# Reshaping a minibinder against Methanothrix FecC

The surface this binder covers has two parts: an exposed strand edge near the target's N-terminus and a neighboring face of helices, where hydrophobic and charged side chains mingle. It belongs to the iron(III) dicitrate transport system permease protein FecC from Methanothrix, and the sequence here may be just one domain.

Target: MVQIDPDVILQSEPSTKNYTEDELAQLRDEIMSRPELQSAKAVEDGRVFVMSGKITSGIRAIVGELYLAKWLHPQRFEDVDPDVVHRELIDKFYGLELEGAYAFPSSSFLDMEIE

Starting binder: MSEFEKSLEEFFKKEGLEEKGLKIIKTPNGMIKFQFPLEFLLEYLDKVYERYKKEFLGEEVNQ

Co-folded model of the target and the binder:
Amino acid sequence: MVQIDPDVILQSEPSTKNYTEDELAQLRDEIMSRPELQSAKAVEDGRVFVMSGKITSGIRAIVGELYLAKWLHPQRFEDVDPDVVHRELIDKFYGLELEGAYAFPSSSFLDMEIE
Amino acid sequence: MSEFEKSLEEFFKKEGLEEKGLKIIKTPNGMIKFQFPLEFLLEYLDKVYERYKKEFLGEEVNQ
Repeated sequence: MVQIDPDVILQSEPSTKNYTEDELAQLRDEIMSRPELQSAKAVEDGRVFVMSGKITSGIRAIVGELYLAKWLHPQRFEDVDPDVVHRELIDKFYGLELEGAYAFPSSSFLDMEIE
Repeated sequence: MSEFEKSLEEFFKKEGLEEKGLKIIKTPNGMIKFQFPLEFLLEYLDKVYERYKKEFLGEEVNQ
């Protein structure tokens, strides 16, 4: 049984693993389908999110916070794209191209909700 | 643990909101459940945006 009625559920995945977007989406779908969570506000409102541990601490923690901000209030952060911020941060500080997926829903997925 | 969780707890403490219903439960497998009044979350998110602008957009908020 759930000890609280959460407004938000965040699944943080190990920072030592690489993920695809489909893998993160499947993890979110698994949480959304748990019988014990069906009446939780977070599930009813769709506030269930997945992040790699690679963006929840250290220099990349701002990326994780921007994903959460975008997920919770997309209109206030409409000019922020956390996918782009992440890629720019990795390029700026390390000179590398970003590979893999680090959060779901991605910011581009949220922007595409408009038909 | 995640810096988001620490930042949110500190924000609620600093604003005197801990008795207003912030509850956080964390499981060993990395799931974090938050219960809080969502209207107070916006003030926290504004601080996140301000830090992003300062640190990554090169705006001189701190100077």

The 63-residue binder pairs its second strand with that edge and lays two helices against the rest. All structures and binding effects here are computed estimates, which only experiments could confirm. Each mutant is compared with the parent, the best design up to that point.

## K23D, I32R and V48T

This mutant is predicted to bind worse, and it settles into no reliable pose. In the parent, K23 touches target I4, I32 covers target L10, and V48 rests on target E65 and L66. Making these packing residues more polar may be the problem, though their effects cannot be separated.

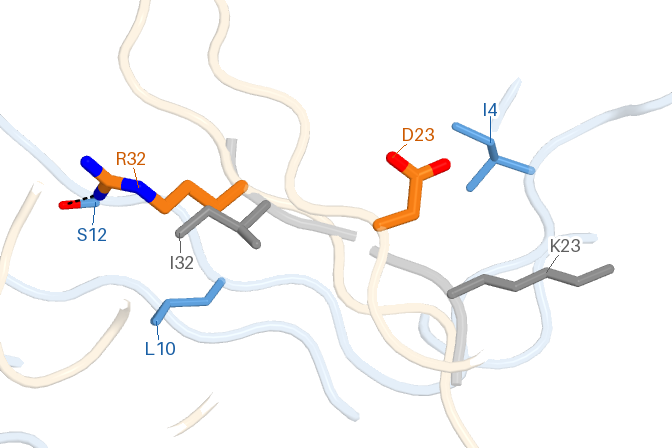
I32R and K23D beside target I4, L10 and S12, with old side chains gray, new ones orange and target residues blue. Each close-up shows one of several predicted models, with close polar atoms joined by dashes; the text goes by what most predictions agree on, which may be fewer bonds.

## L41R

Arginine here is predicted to bind far better. The leucine, in the second helix, packs against target L72. The arginine reaches target D7 and forms a salt bridge, while binder F36 picks up contact with L72. The new charge pair plausibly outweighs the nearness of the target's positive R47. This mutant becomes the parent.

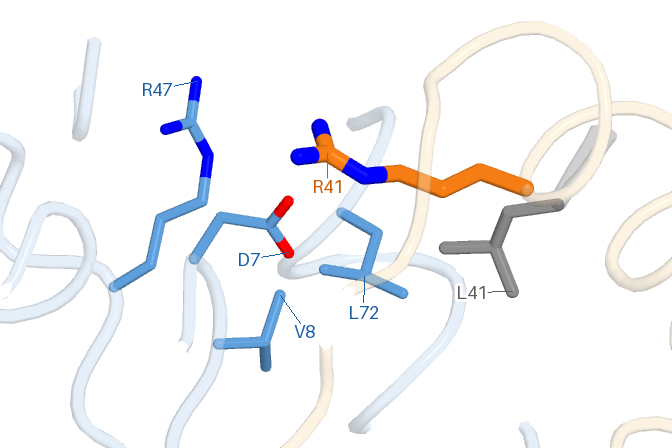
L41R with target D7, V8, R47 and L72.

## E3A, E5K and M31D

Predicted binding is far worse, with no dependable placement on the target. E3 bonds to target T56 through its backbone, and E5 only grazes target S12. M31 lies against target I9 and I31, a greasy spot that should suit aspartate poorly. That makes M31D a suspect, though it is not tested alone.

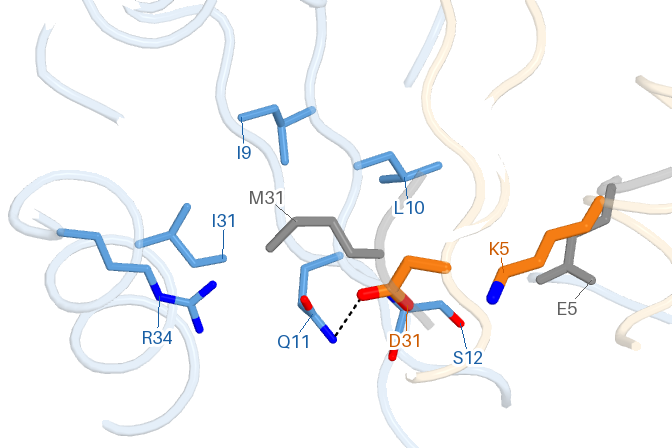
M31D and E5K with target I9, S12 and I31.

## K33L

The leucine mutant is predicted to bind worse. On the binder's second strand, it keeps lysine's contact with target P6 and adds target I9. Small shifts elsewhere go both ways, so the contacts do not explain the decline.

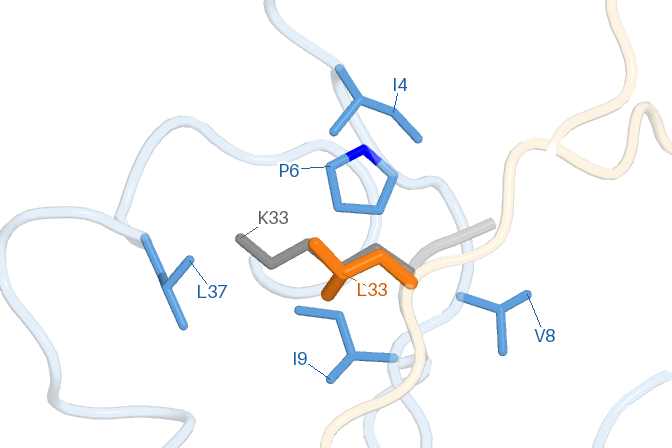
K33L with target P6 and I9.

## F4Y

With tyrosine, the binder is predicted to bind far worse and has no convincing pose. F4, in the first helix, nestles among target L10, M51, T56, G64, E65 and L68. This pocket probably cannot accommodate an extra hydroxyl.

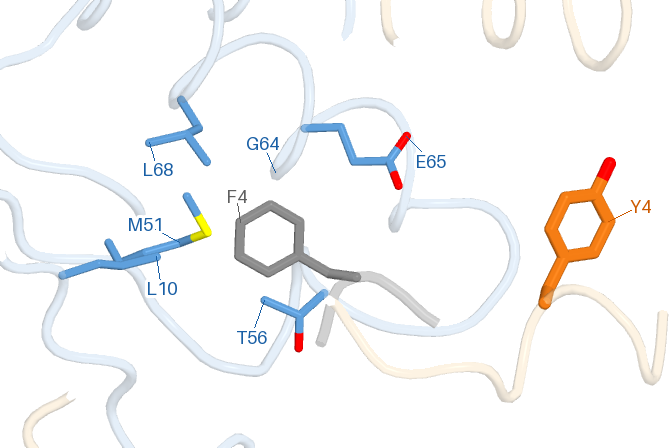
F4Y laid onto the parent's pose, among target L10, M51, T56, G64, E65 and L68.

## Q35N, Y49L and R51K

Together, these replacements are predicted to bind better. Loop residue 35 trades packing on target I4 for a hydrogen bond to the target's D5 backbone and contact with D7. L49 keeps tyrosine's contact with target V80 but gives up F77 and the hydrogen bond to D79. K51 preserves the salt bridge to target E65. The new backbone bond may help, but no replacement can be credited separately. All three carry forward.

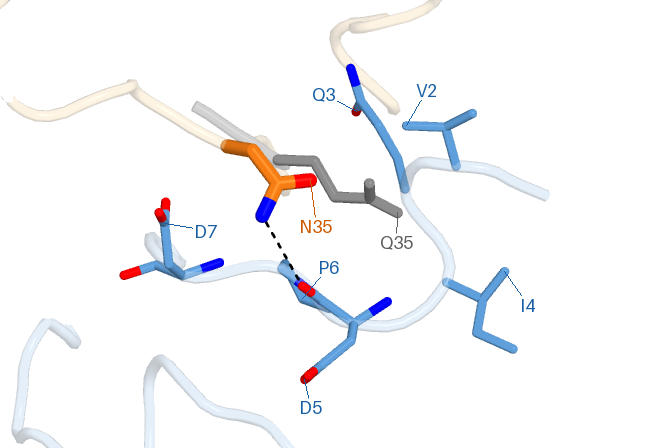
Q35N with target I4, D5, P6 and D7.

## G21A and I24V

This pair is predicted to bind far worse. Neither loop position touches the target steadily, before or after, and the modest contact changes elsewhere offer no clear explanation. The binder's own fold may be affected, since glycine permits backbone angles that alanine disfavors.

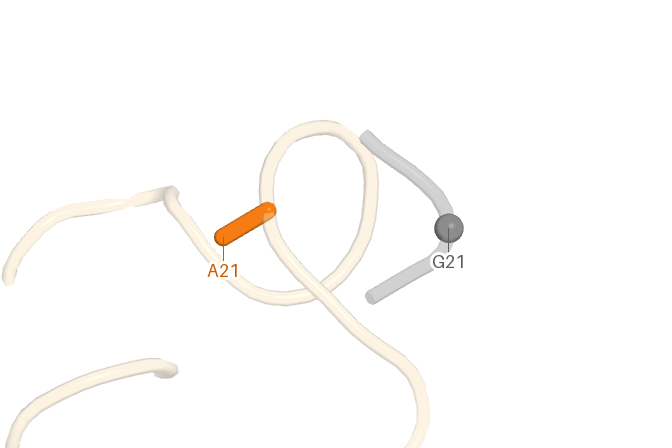
G21A, with the parent laid onto the new pose and no target residue close enough to draw.

## M31L and L45A

Better binding is predicted for this mutant. L31 keeps methionine's contacts with target I9 and I31 and adds Q11. In the second helix, residue 45 shifts from target A69 to R76 and F77. Binder V48 now reaches A69, and binder D46 forms a salt bridge with R76. The smaller alanine may let the helix sit more snugly. This is the new parent.

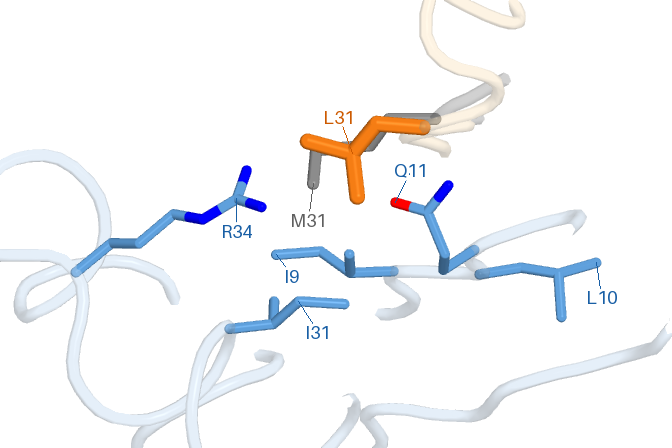
M31L with target I9, Q11 and I31.

## F34M and L42E

The double mutant is predicted to bind worse. M34 retains the strand's backbone bonds and its packing on target V8 and L68, and adds L10. E42 gains a salt bridge to target R76. However, binder S2 and E3 lose their contacts with the target loop at T56 and G58, which may offset those gains.

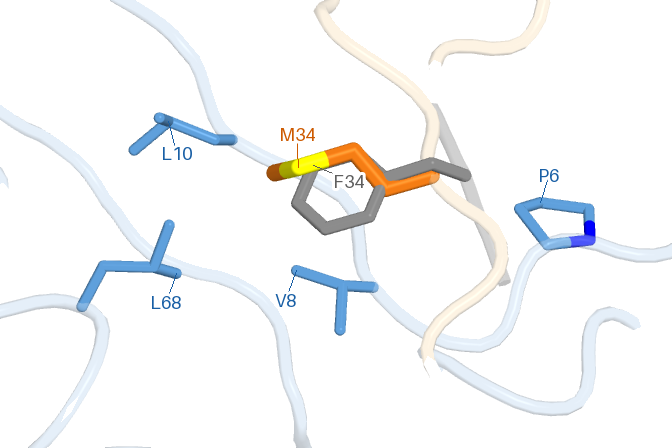
F34M with target V8, L10 and L68.

## F36A and F56Y

These two bring far worse predicted binding. A36 keeps its backbone bond to target D7 but no longer covers L72, and binder R41 loses its salt bridge to D7. Y56 exchanges packing on target I62 for a hydrogen bond to E88. Lost hydrophobic contact at either site could be responsible.

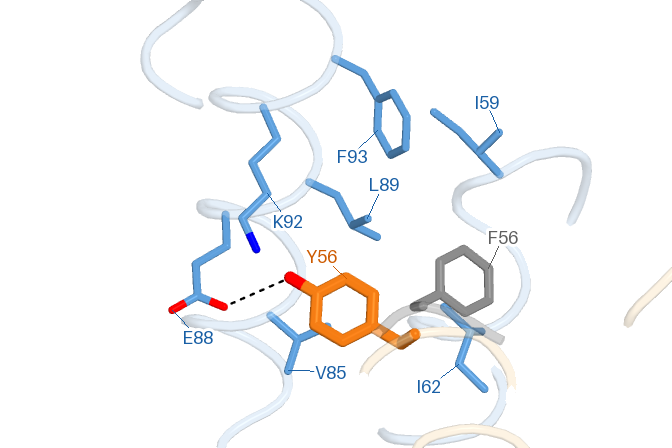
F56Y with target I62, E88 and L89.

## F34M

On its own, this replacement is predicted to bind worse. The backbone bonds to target D7 and V8 survive, but methionine misses L68. It does reach L68 in the double mutant, which also declines, so the rigid aromatic ring may matter more than that particular contact.

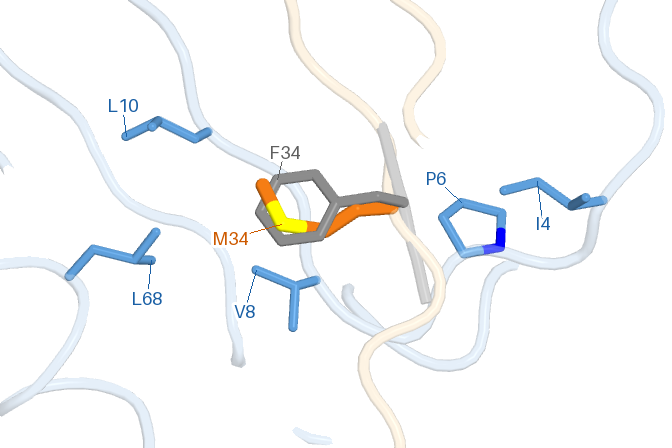
F34M with target V8, L10 and L68.

## K33L on the current parent

This time the mutant is predicted to bind about the same. Leucine again adds target I9 to the P6 contact, and binder F56 gains a backbone hydrogen bond to target K92. The extra packing brings no predicted benefit on either parent, so K33 stays.

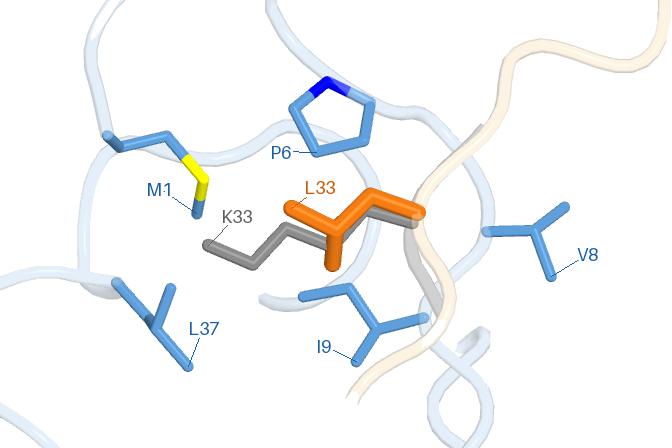
K33L with target P6 and I9.

## L31M, K33L and F36M

Predicted binding is essentially unchanged. M31 drops target Q11, L33 adds I9, and M36 loses L72. The salt bridge from binder R41 to target D7 also disappears, so that bridge is unlikely to be the whole explanation for arginine's benefit. The parent is retained.

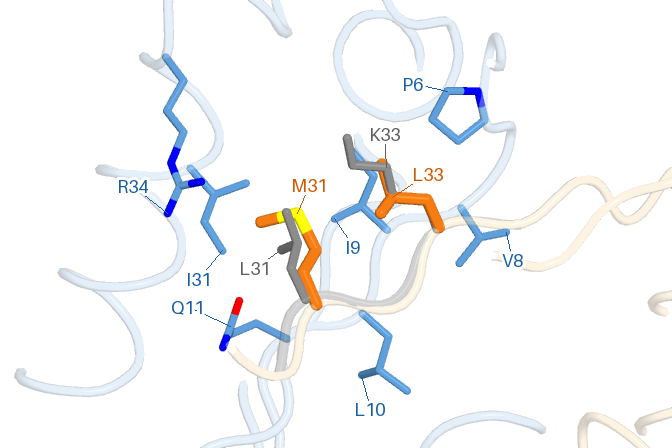
L31M and K33L with target P6, I9, Q11 and I31.

## K33L and F36M

This mutant, too, is predicted to bind much like the parent. L33 touches target P6 and I9, and M36 now keeps the L72 contact, while binder L31 slips off target I9 and I31. A flexible hydrophobic side chain appears acceptable at 36. Neither replacement is kept.

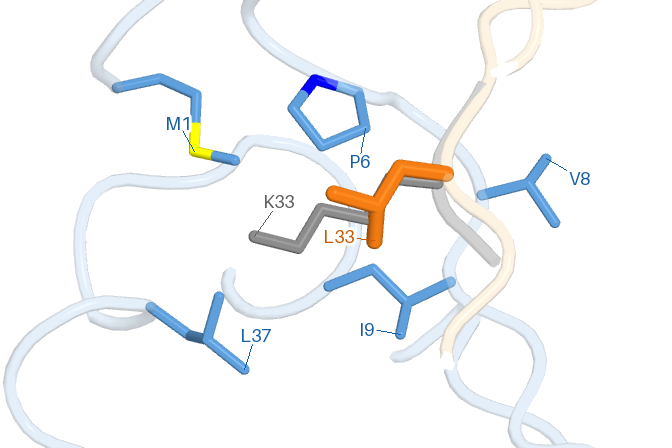
K33L with target P6 and I9.

## F4Y on the current parent

Tyrosine is again predicted to bind far worse. Here it has a pose, touching target L10, M51 and T56, but it loses G64, E65, L68 and the backbone bond to T56. Binder F34 also leaves L68. The hydroxyl seems to keep the ring from seating fully.

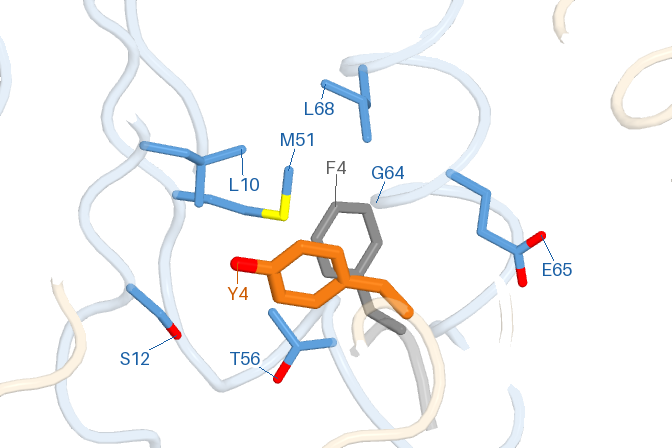
F4Y with target L10, M51, T56, G64, E65 and L68.

## L31M

Restoring methionine makes little difference to predicted binding. It packs against target I9 and I31 as leucine does, giving up only Q11. This points to L45A as the likely source of the earlier gain from M31L and L45A. Leucine stays.

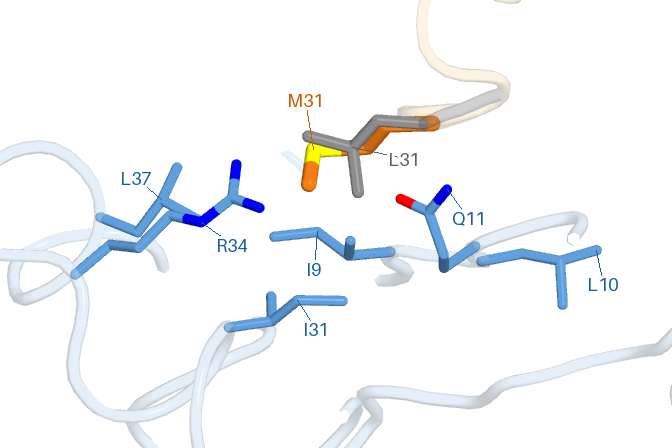
L31M with target I9, Q11 and I31.

## I25T, L31V and F36R

The triple mutant is predicted to bind far worse, and its position on the target is uncertain. In the parent, I25 packs on target I4, L31 on target I9 and I31, and F36 on target L72. Each replacement shortens a hydrophobic side chain or makes it polar, so any could contribute.

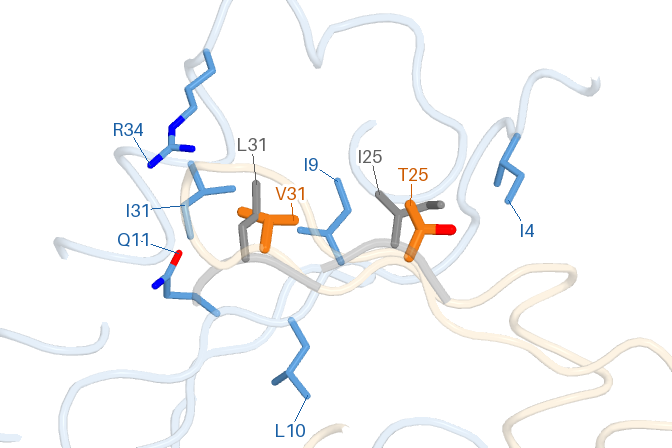
L31V and I25T laid onto the parent's pose, with target I4, I9, Q11 and I31.

## What the target wants

The best design carries M31L, Q35N, L41R, L45A, Y49L and R51K. It has a confidently modelled interface and is predicted to bind far better than the starting binder.

Final binder: MSEFEKSLEEFFKKEGLEEKGLKIIKTPNGLIKFNFPLEFRLEYADKVLEKYKKEFLGEEVNQ

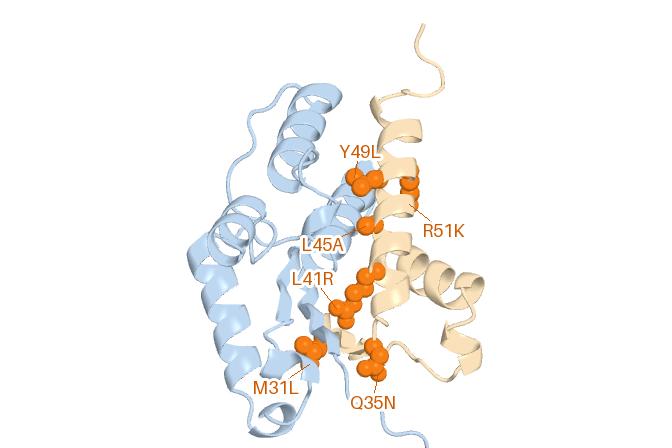
The final complex, with the target pale blue, the binder pale orange and side chains that differ from the start as orange spheres.

The predictions favor a binder strand that pairs its backbone with the target from D7 to S12, backed by hydrophobic side chains. Binder position 4 needs phenylalanine rather than tyrosine in the pocket between target L10, M51 and L68, and position 34 prefers phenylalanine to methionine. Leucine or methionine suits 31, and phenylalanine or methionine appears to suit 36.

Along the second helix, the predictions favor arginine at 41, near target D7, and probably alanine at 45, against target R76 and F77. Binder D46 and K51 supply charge partners for target R76 and E65, while V48, L49, Y52 and F56 cover the helical face and adjoining loop.

Leucine at 33 offers no predicted gain. With less certainty, since these replacements come in groups, the predictions argue against making the packing positions smaller or more polar, apart from 41, 45 and 49, and against altering the binder's loop at G21 and I24.